# An antibody Fv against the Toprim domain of RecR

The starting design was an antibody Fv that sat across a largely helical surface on the Toprim domain of recombination protein RecR from Caldanaerobacter subterraneus subsp. tengcongensis. All structures and binding changes described here were computed, not measured.

Target: STICVVSHPMDVVAMEKVKEYKGVYHVLHGVISPIEGVGPEDIRIKELLERVRDGSVKEVILATNPDIEGEATAMYIAKLLKPFGVKVTRIAHGIP

Starting design: VH: QITLKESGPTLVKPTQTLTLTCTVSGFSLSKVAVHWIRQPPGKALEWLGVILPDGSTKYNAAFMSRLTITKDNSKNQVVLTMNNMDPVDTATYYCARPAEDFFGLAYWGQGTLVTVSS VL: DIQMTQSPSSLSASVGDRVTITCKASQDILPFLAWYQQKPGKAPKLLIYDSYIRATGVPDRFSGSGYGTDFTFTISSLQPEDIATYFCQQTYKRPRTFGQGTKLEIK

A model of the two together, with the target as the first chain:
């Protein structure tokens, strides 16, 4: 199956309005920012890794905002997921 | 060029308060967190705490009762204060900052040895 | 707090040898582990982050692996300049605790 990763709950609403994505979502409730002290314990990255780790997820779509923090978060998660063997796709915020 | 440099007294007597200053260059304290770490001679590194861009702090619970971290963004200075020093607090003290895009301390100061003895 | 236990505490090896150091976490830290090199009188230098990703400018002979609680750091072919103490650090939860270190010497 496929999981679409967003930073905040309202991003799910934006994705649903376009009506092109029909799968499930993972909401991080934040963005990764090492320099601002936002680490793995401060966002729901553990839960994402647990959902992907069992092998049932075939694709992760990274739909964080197209701003500096959102792009950095997407690149980091893509790098983190690389050894899991899942297909990782990056899309612009609000466009499926 | 990103730099951090620790300064302060090298000798402190038991029960006294230690004050160390980390002077930074090449980045803004309003945007980047700064961590304090210490290393007793021949022993493991110990994470002490962090001051965030907004001025808030997180401390290692083991040191929380006597540790304060403050900063002055305009002076590029982060200040560590540790009360009630004891000989076991003898260590090299470092300030460090994270990388932009991953979890780890990418930039460290040279460290300053603080000896606590009578 | 998450306790990090390194082994061995010291290690002696010859130039060209493959060197392996392990680090065990007291609880699951996912891949959030860093490895540092510290030469005498110097601050630590970050080599590996997130268990398996090499920091920029770090030679290919340095690598890491592991997920969960058991982590491994490897030098594929030891060089004379690799004499140092090596530390792991968990980067999952505050306080970001370190292992006690492994002192590496040349035979």
């Amino acid at each position: 199956s496929t999981i679409c990763v967003v930073s905040h709950p309202m991003d799910v609403v934006a994705m649903e309005k376009v009506k092109e994505y029909k799968g499930v979502y993972h909401v991080l409730h934040g963005v990764i920012s090492p320099i601002e002290g936002v680490g793995p314990e401060d966002i729901r990255i553990k839960e994402l890794l647990e959902r992907v780790r069992d092998g049932s997820v075939k694709e992760v779509i990274l739909a964080t905002n197209p701003d500096i923090e959102g792009e950095a978060t997407a690149m980091y998660i893509a790098k983190l997921l690389k050894p899991f063997g899942v297909k990782v796709t990056r899309i612009a915020h609000g466009i499926p | 060029q990103i730099t951090l440099k620790e300064s302060g007294p090298t000798l402190v007597k038991p029960t006294q308060t230690l004050t160390l200053t980390c002077t930074v260059s090449g980045f803004s304290l309003s945007k980047v967190a700064v961590h304090w770490i210490r290393q007793p001679p021949g022993k493991a590194l110990e994470w002490l705490g962090v001051i965030l861009p907004d001025g808030s702090t997180k401390y290692n619970a083991a040191f929380m009762s006597r540790l304060t971290i403050t900063k002055d963004n305009s002076k590029n200075q982060v200040v560590l204060t540790m009360n009630n020093m004891d000989p076991v607090d003898t260590a090299t003290y470092y300030c460090a900052r994270p990388a932009e895009d991953f979890f780890g301390l990418a930039y460290w100061g040279q460290g300053t040895l603080v000896t606590v003895s009578s | 707090d998450i306790q990090m236990t390194q082994s061995p505490s010291s290690l002696s090896a010859s130039v060209g040898d493959r060197v392996t150091i392990t680090c065990k976490a007291s609880q699951d830290i996912l891949p959030f582990l860093a490895w540092y090199q510290q030469k005498p009188g110097k601050a630590p230098k970050l080599l590996i982050y997130d268990s398996y990703i090499r920091a920029t400018g770090v030679p290919d002979r340095f690598s890491g692996s592991g997920y969960g609680t058991d982590f491994t750091f490897t030098i594929s072919s030891l060089q004379p300049e690799d004499i140092a103490t090596y530390f792991c650090q968990q980067t999952y939860k505050r306080p970001r605790t370190f292992g006690q270190g492994t002192k590496l010497e040349i035979k």

Numbering is sequential along each chain. Antibody residues are labelled heavy or light; all others belong to the target.

The heavy chain gathered around Pro34 and Ile35, with heavy Ala33 hydrogen-bonded to Ile35 backbone to backbone and heavy Phe103 reaching Pro40 and Tyr76. The light chain covered Leu49 and Leu80, while light Arg94 formed salt bridges with Glu41 and Asp42. Each mutant was made from and compared with the reference, the best design so far.

## Heavy L105F + light I53N

Heavy Leu105 had no stable partner, and light Ile53 rested against Lys79. Predicted binding hardly changed, so the reference stayed. Neither new residue held a contact, suggesting that this packing on Lys79 contributed little.

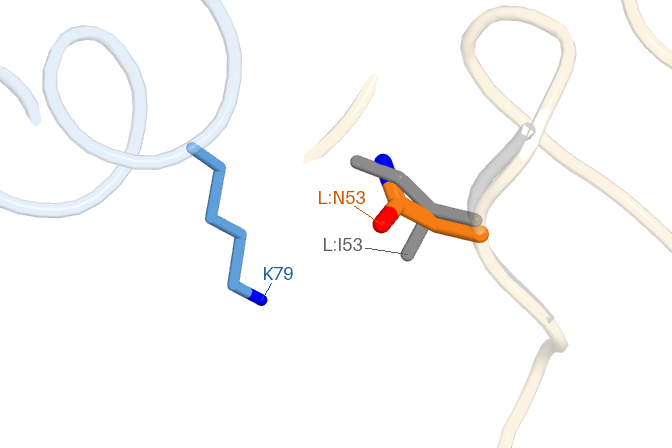
Light I53N beside Lys79, with the old side chain gray, the new one orange and target residues blue. Here and below, any dashes link polar atoms that lie close in one sampled model; the discussion ignores those that don't recur across predictions.

## Heavy E100V+F102H + light L30Y

Heavy Glu100 lay against Ile35, heavy Phe102 grazed Pro34 and Tyr76, and light Leu30 met Lys46 and Leu49. The mutant was expected to be a stronger binder and became the reference. Light Tyr30 packed against Lys46 and hydrogen-bonded to Glu50, while both heavy replacements only brushed the target. The tyrosine's reach and hydroxyl may have helped, though its effect was not isolated.

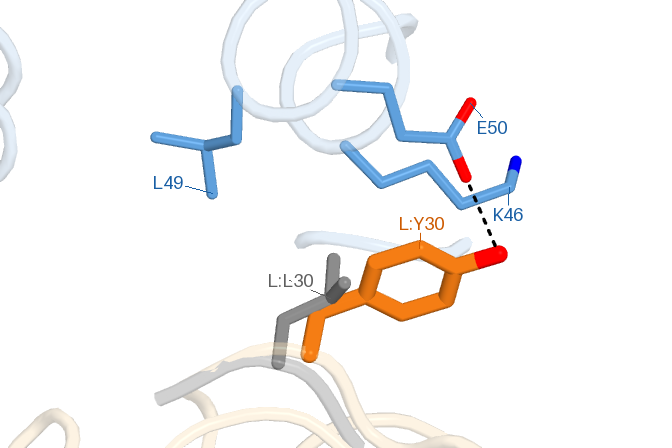
Light L30Y with Lys46, Leu49 and Glu50.

## Heavy D101N+H102Q + light Y92F

Heavy Asp101 and heavy His102 skimmed the surface around Pro34 and Tyr76; light Tyr92 leaned on Lys46. With expected binding about equal, the reference was kept. Heavy Asn101 settled against target Ile32 and light Phe92 added Pro40, but light Phe32 lost Ile45, so gains and losses may have cancelled.

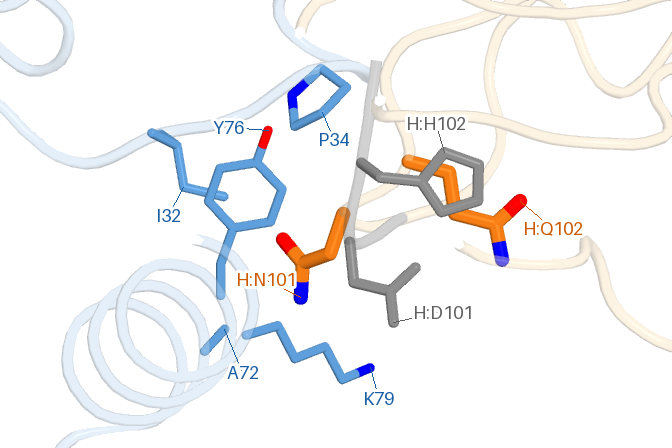
Heavy D101N+H102Q with target Ile32, Pro34, Ala72, Tyr76 and Lys79.

## Light Y30R+Y52F+K93Y

Light Tyr30 engaged Lys46 and Glu50, light Tyr52 hydrogen-bonded to the Leu80 backbone, and light Lys93 lay along Glu41. A weaker binder was predicted, and the mutations were dropped. The pose shifted, with light Arg30 near Arg53 and light Phe52 lacking any lasting contact. Charge repulsion and the missing hydroxyl were both plausible costs.

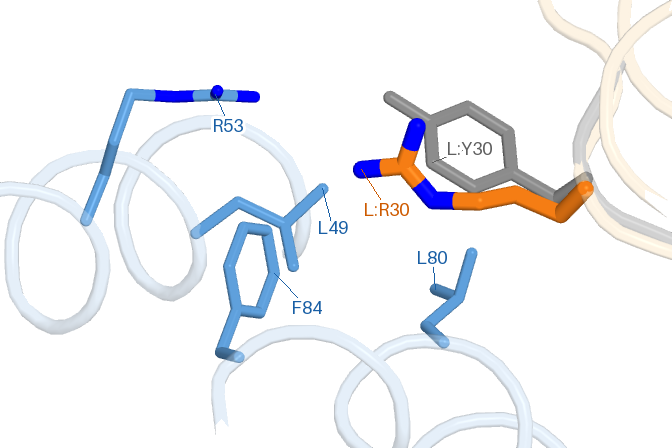
Light Y30R with Leu49, Arg53, Leu80 and Phe84, the old binder superimposed on the new pose.

## Heavy V32I + light F32D

Heavy Val32 touched Ile35, and light Phe32 sat among Pro40, Ile45, Leu49 and Leu80. Expected to be a slightly stronger binder, this mutant became the reference. Heavy Ile32 kept Ile35, and light Asp32 hydrogen-bonded to Tyr76. Light Tyr30 moved onto Leu49 and Leu80 while light Asp50 paired with Lys79, perhaps compensating for the lost ring.

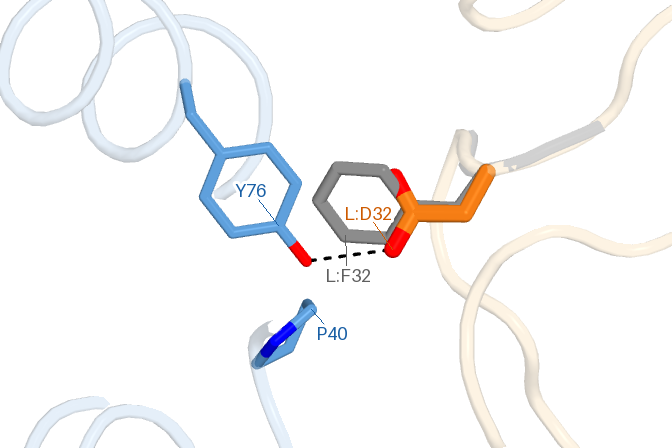
Light F32D with Pro40 and Tyr76, the old binder superimposed on the new pose.

## Heavy I32V+H102F + light R94K

Heavy Ile32 contacted Ile35, heavy His102 grazed Pro34, and light Arg94 bridged Glu41 and Asp42. This combination was expected to bind more weakly and was discarded. Light Lys94 preserved the salt bridges and added a hydrogen bond to the Gly37 backbone, and the heavy positions kept their partners. The contacts did not explain the decline.

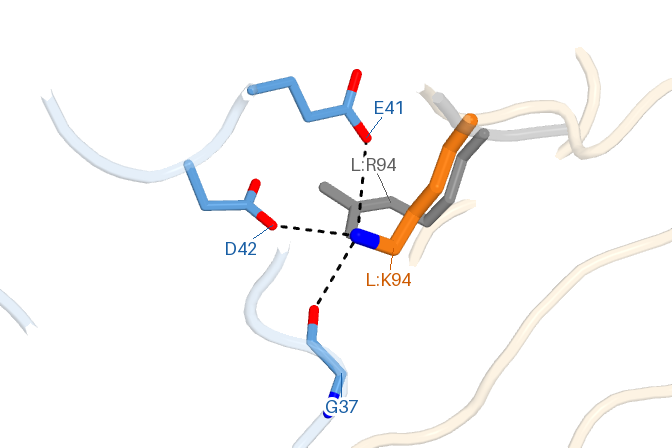
Light R94K with Gly37, Glu41 and Asp42.

## Heavy D101Y+H102N + light Y30V

Both heavy residues brushed Pro34, while light Tyr30 covered Leu49 and Leu80. The prediction was essentially unchanged, and the reference stood. Light Val30 retained only Leu80, but heavy Tyr101 reached Ile68 and Ala72, and light Asp28 paired with Arg53. These additions may have offset the smaller side chain.

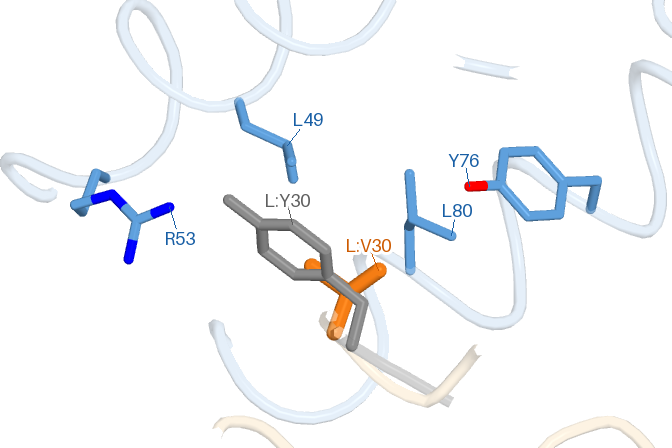
Light Y30V with Leu49, Arg53, Tyr76 and Leu80.

## Heavy P53K+F103L + light D32F

Heavy Pro53 met Glu36, heavy Phe103 lay along much of the stretch from target Ile32 to Pro40, and light Asp32 bonded to Tyr76. The mutant was set aside, expected to be a far weaker binder. Heavy Lys53 gained a salt bridge to Glu36 and light Phe32 packed broadly, but heavy Leu103 held only Pro34 and Pro40. Losing the flat ring at heavy 103 was a likely cause, although the lysine could not be excluded.

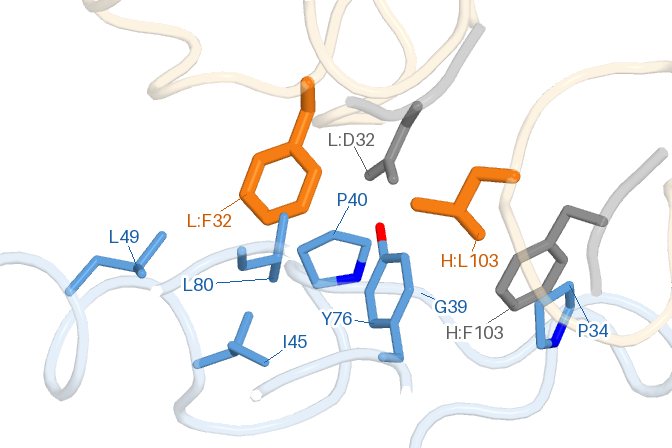
Heavy F103L + light D32F with Pro34, Gly39, Pro40, Ile45, Leu49, Tyr76 and Leu80.

## Heavy K31V + light Y52E+R94Y

Heavy Lys31 skirted Ile35 and Glu36, light Tyr52 just reached Lys79, and light Arg94 held Glu41 and Asp42. Predicted binding fell sharply, leaving the reference in place. Light Tyr94 made neither the salt bridges nor the backbone hydrogen bond. Heavy Lys58 and light Lys93 paired with the acids instead, but apparently could not replace the arginine.

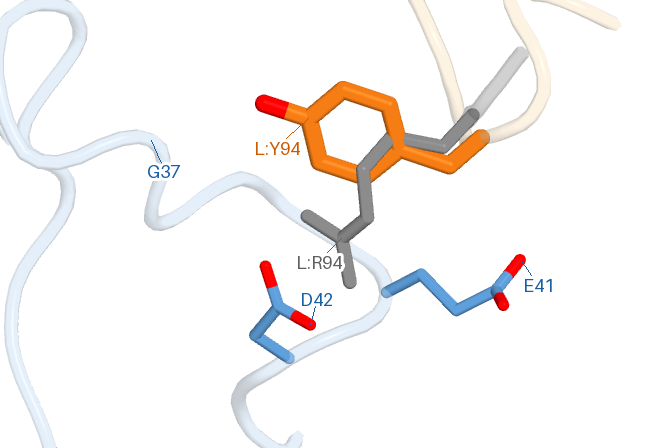
Light R94Y with Gly37, Glu41 and Asp42.

## Heavy A33M+P53K + light Y52W

Heavy Ala33 shared a backbone hydrogen bond with Ile35, heavy Pro53 rested on Glu36, and light Tyr52 grazed Lys79. A much weaker binder was expected, and nothing was carried forward. The complex could not be modelled reliably, so no contacts could be read. Added bulk where the backbones met was one possible cause.

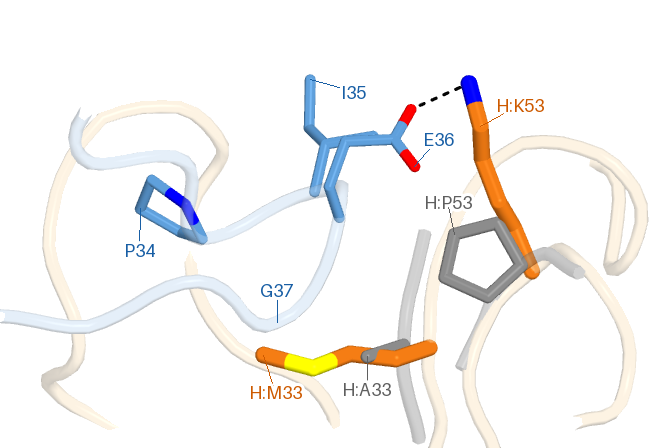
Heavy A33M+P53K with Pro34, Ile35, Glu36 and Gly37.

## Heavy P98N + light Y52D

Heavy Pro98 sat against Pro34, and light Tyr52 lay at the edge of Lys79. Expected binding was about the same, and the reference remained. Heavy Asn98 kept Pro34. Light Asp52 formed a salt bridge with Lys79 as light Asp50 lost its own, probably an even exchange.

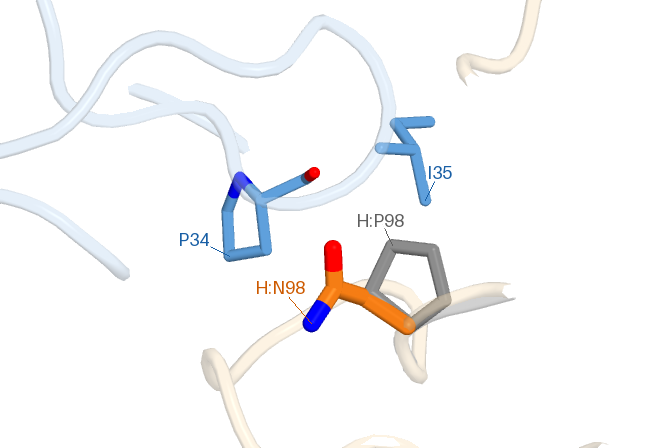
Heavy P98N with Pro34 and Ile35.

## Heavy I32T+P98N + light P31L

Heavy Ile32 touched Ile35, heavy Pro98 touched Pro34, and light Pro31 met Leu80. The prediction was for a slightly stronger binder, which became the reference. Both heavy replacements kept their partners, while light Leu31 spanned Lys79 and Leu80. This wider coverage may have helped, as may new packing of heavy Arg97 on Ile35 and heavy Phe103 on Tyr76.

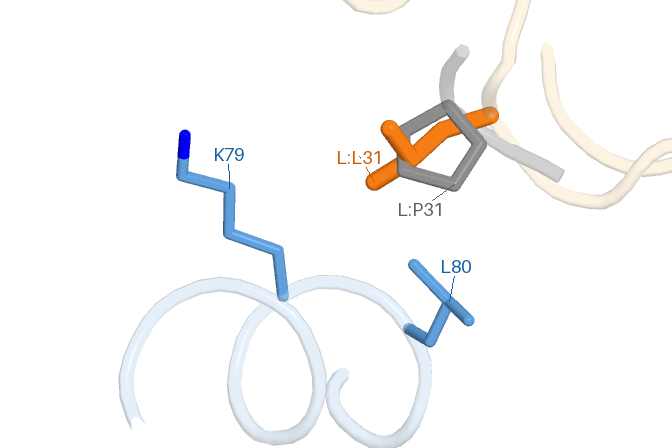
Light P31L with Lys79 and Leu80.

## Heavy A33K + light D50Q+R96S

Heavy Ala33 adjoined Ile35 and Glu36, light Asp50 paired with Lys79, and light Arg96 brushed Gly39. Expected to bind far more weakly, the mutant was dropped. No reliable placement emerged. Crowding at heavy 33 would fit both this lysine and the earlier methionine, though removing the charge facing Lys79 might also have mattered.

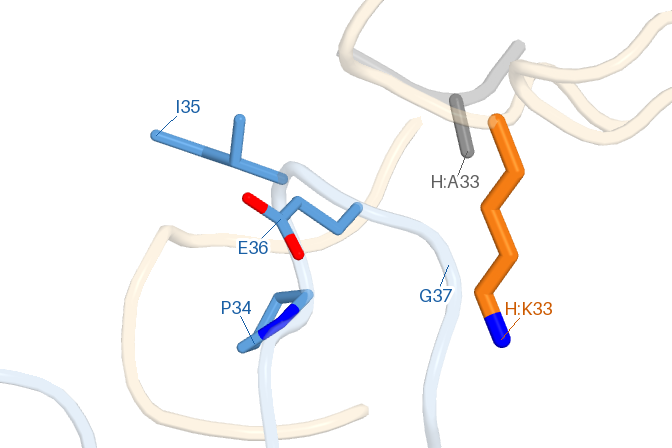
Heavy A33K with Pro34, Ile35, Glu36 and Gly37.

## Heavy V100R + light Y30L+Y92F

Heavy Val100 skimmed Pro34 and Ile35, light Tyr30 covered Leu49 and Leu80, and light Tyr92 met Pro40. The reference stayed, since a weaker binder was predicted. Heavy Arg100 reached Ile68, and both light replacements kept their partners. Light Arg94 lost its packing against Glu41, but the contacts offered no clear explanation.

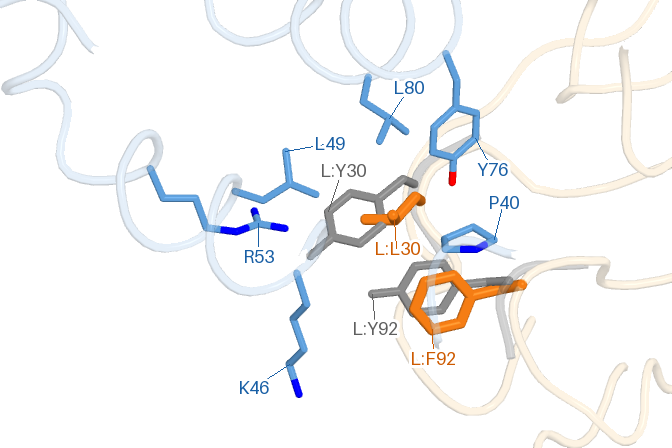
Light Y30L+Y92F with Pro40, Lys46, Leu49, Arg53, Tyr76 and Leu80.

## Heavy L52Y + light Y92V+R94H

Heavy Leu52 grazed Glu36 and Gly37, light Tyr92 leaned on Pro40, and light Arg94 engaged Glu41 and Asp42. This mutant was expected to be a far weaker binder and was not kept. Heavy Tyr52 met Gly37, while light Val92 scarcely reached Pro40. Light His94 retained the backbone hydrogen bond but no salt bridge, a likely cost of its shorter, mostly neutral side chain.

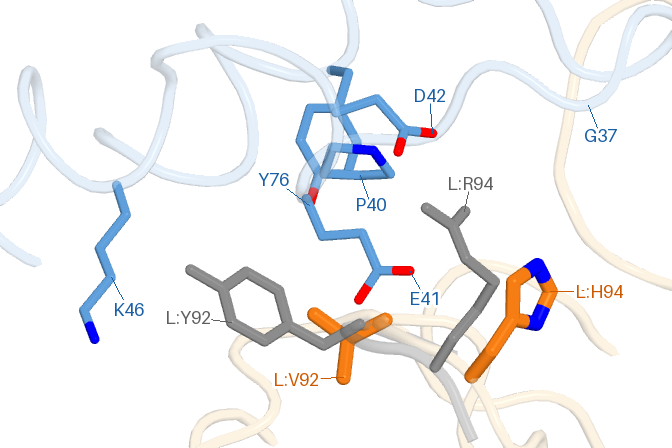
Light Y92V+R94H with Gly37, Pro40, Glu41, Asp42, Lys46 and Tyr76.

## Heavy K31R+D101N + light D32F

Heavy Lys31 brushed Ile35 and Glu36, heavy Asp101 grazed Pro34, and light Asp32 hydrogen-bonded to Tyr76. A stronger binder was expected, and it became the reference. The heavy replacements stayed peripheral. Light Phe32 packed against Pro40, Tyr76 and Leu80, while light Asp50 took over the hydrogen bond. Gaining nonpolar contact while keeping Tyr76 bonded probably helped; unlike the earlier mutant with light D32F, this one retained heavy Pro53 and heavy Phe103.

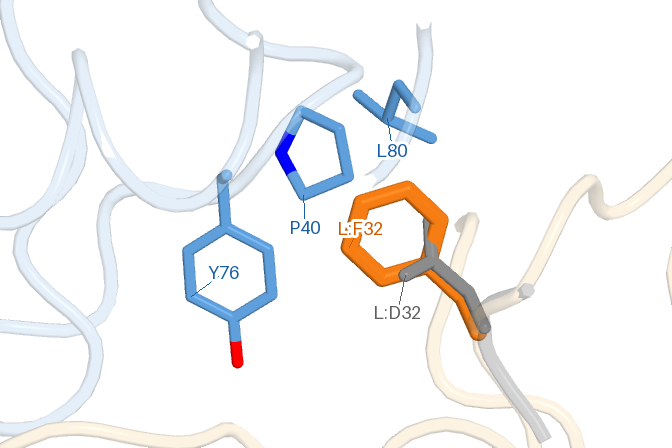
Light D32F with Pro40, Tyr76 and Leu80.

## Heavy T32V + light Y30L

Heavy Thr32 contacted Ile35, and light Tyr30 spanned Leu49 and Leu80. Predicted binding dropped steeply, and the reference held. Heavy Val32 kept Ile35, but light Leu30 lost Leu80, and heavy Arg97, heavy Phe103 and light Leu31 each gave up some packing. The interface may have loosened, though contacts gained elsewhere left the size of the drop poorly explained.

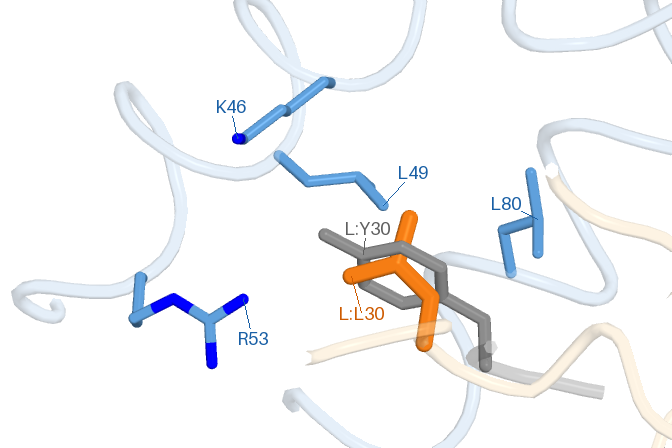
Light Y30L with Lys46, Leu49, Arg53 and Leu80.

## The design and its target

The best design was the reference established by heavy K31R+D101N + light D32F. It differed from the start by heavy K31R+V32T+P98N+E100V+D101N+F102H and light L30Y+P31L. Its interface was modelled with confidence, and it was expected to be a far stronger binder than the starting design.

Final design: VH: QITLKESGPTLVKPTQTLTLTCTVSGFSLSRTAVHWIRQPPGKALEWLGVILPDGSTKYNAAFMSRLTITKDNSKNQVVLTMNNMDPVDTATYYCARNAVNHFGLAYWGQGTLVTVSS VL: DIQMTQSPSSLSASVGDRVTITCKASQDIYLFLAWYQQKPGKAPKLLIYDSYIRATGVPDRFSGSGYGTDFTFTISSLQPEDIATYFCQQTYKRPRTFGQGTKLEIK

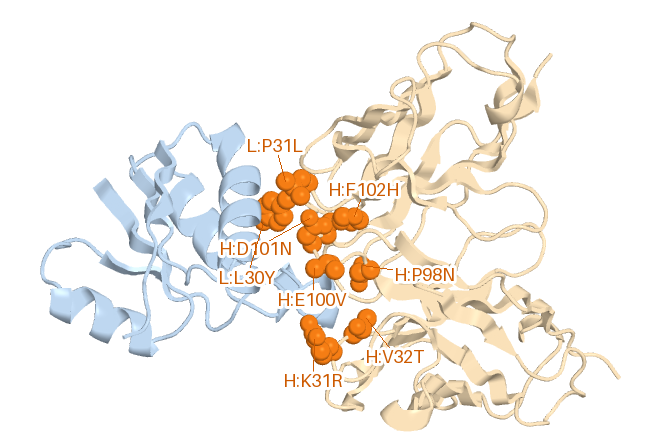
The final complex, with the target pale blue, the binder pale orange and side chains that differ from the start as orange spheres.

Because mutations always came in groups, preferences at single positions remained inferences. On the heavy chain, the predictions favored a close fit to the Pro34 to Pro40 stretch: a small alanine at heavy 33 for the backbone hydrogen bond, and a broad aromatic ring at heavy 103.

On the light chain, they favored large, mostly nonpolar side chains over Leu49, Tyr76 and Leu80, supplied by light Tyr30, Leu31 and Phe32, although aspartate was also accommodated at light 32. Complementary charges bordered this patch, with light Arg94 facing Glu41 and Asp42, and light Asp50 facing Lys79.

The changes to avoid, according to the predictions, were long side chains at heavy 33, lysine at heavy 53, a smaller residue at heavy 103, and arginine or leucine in place of light Tyr30. Every replacement tried for light Arg94 also accompanied weaker predicted binding, most severely when the positive charge was lost.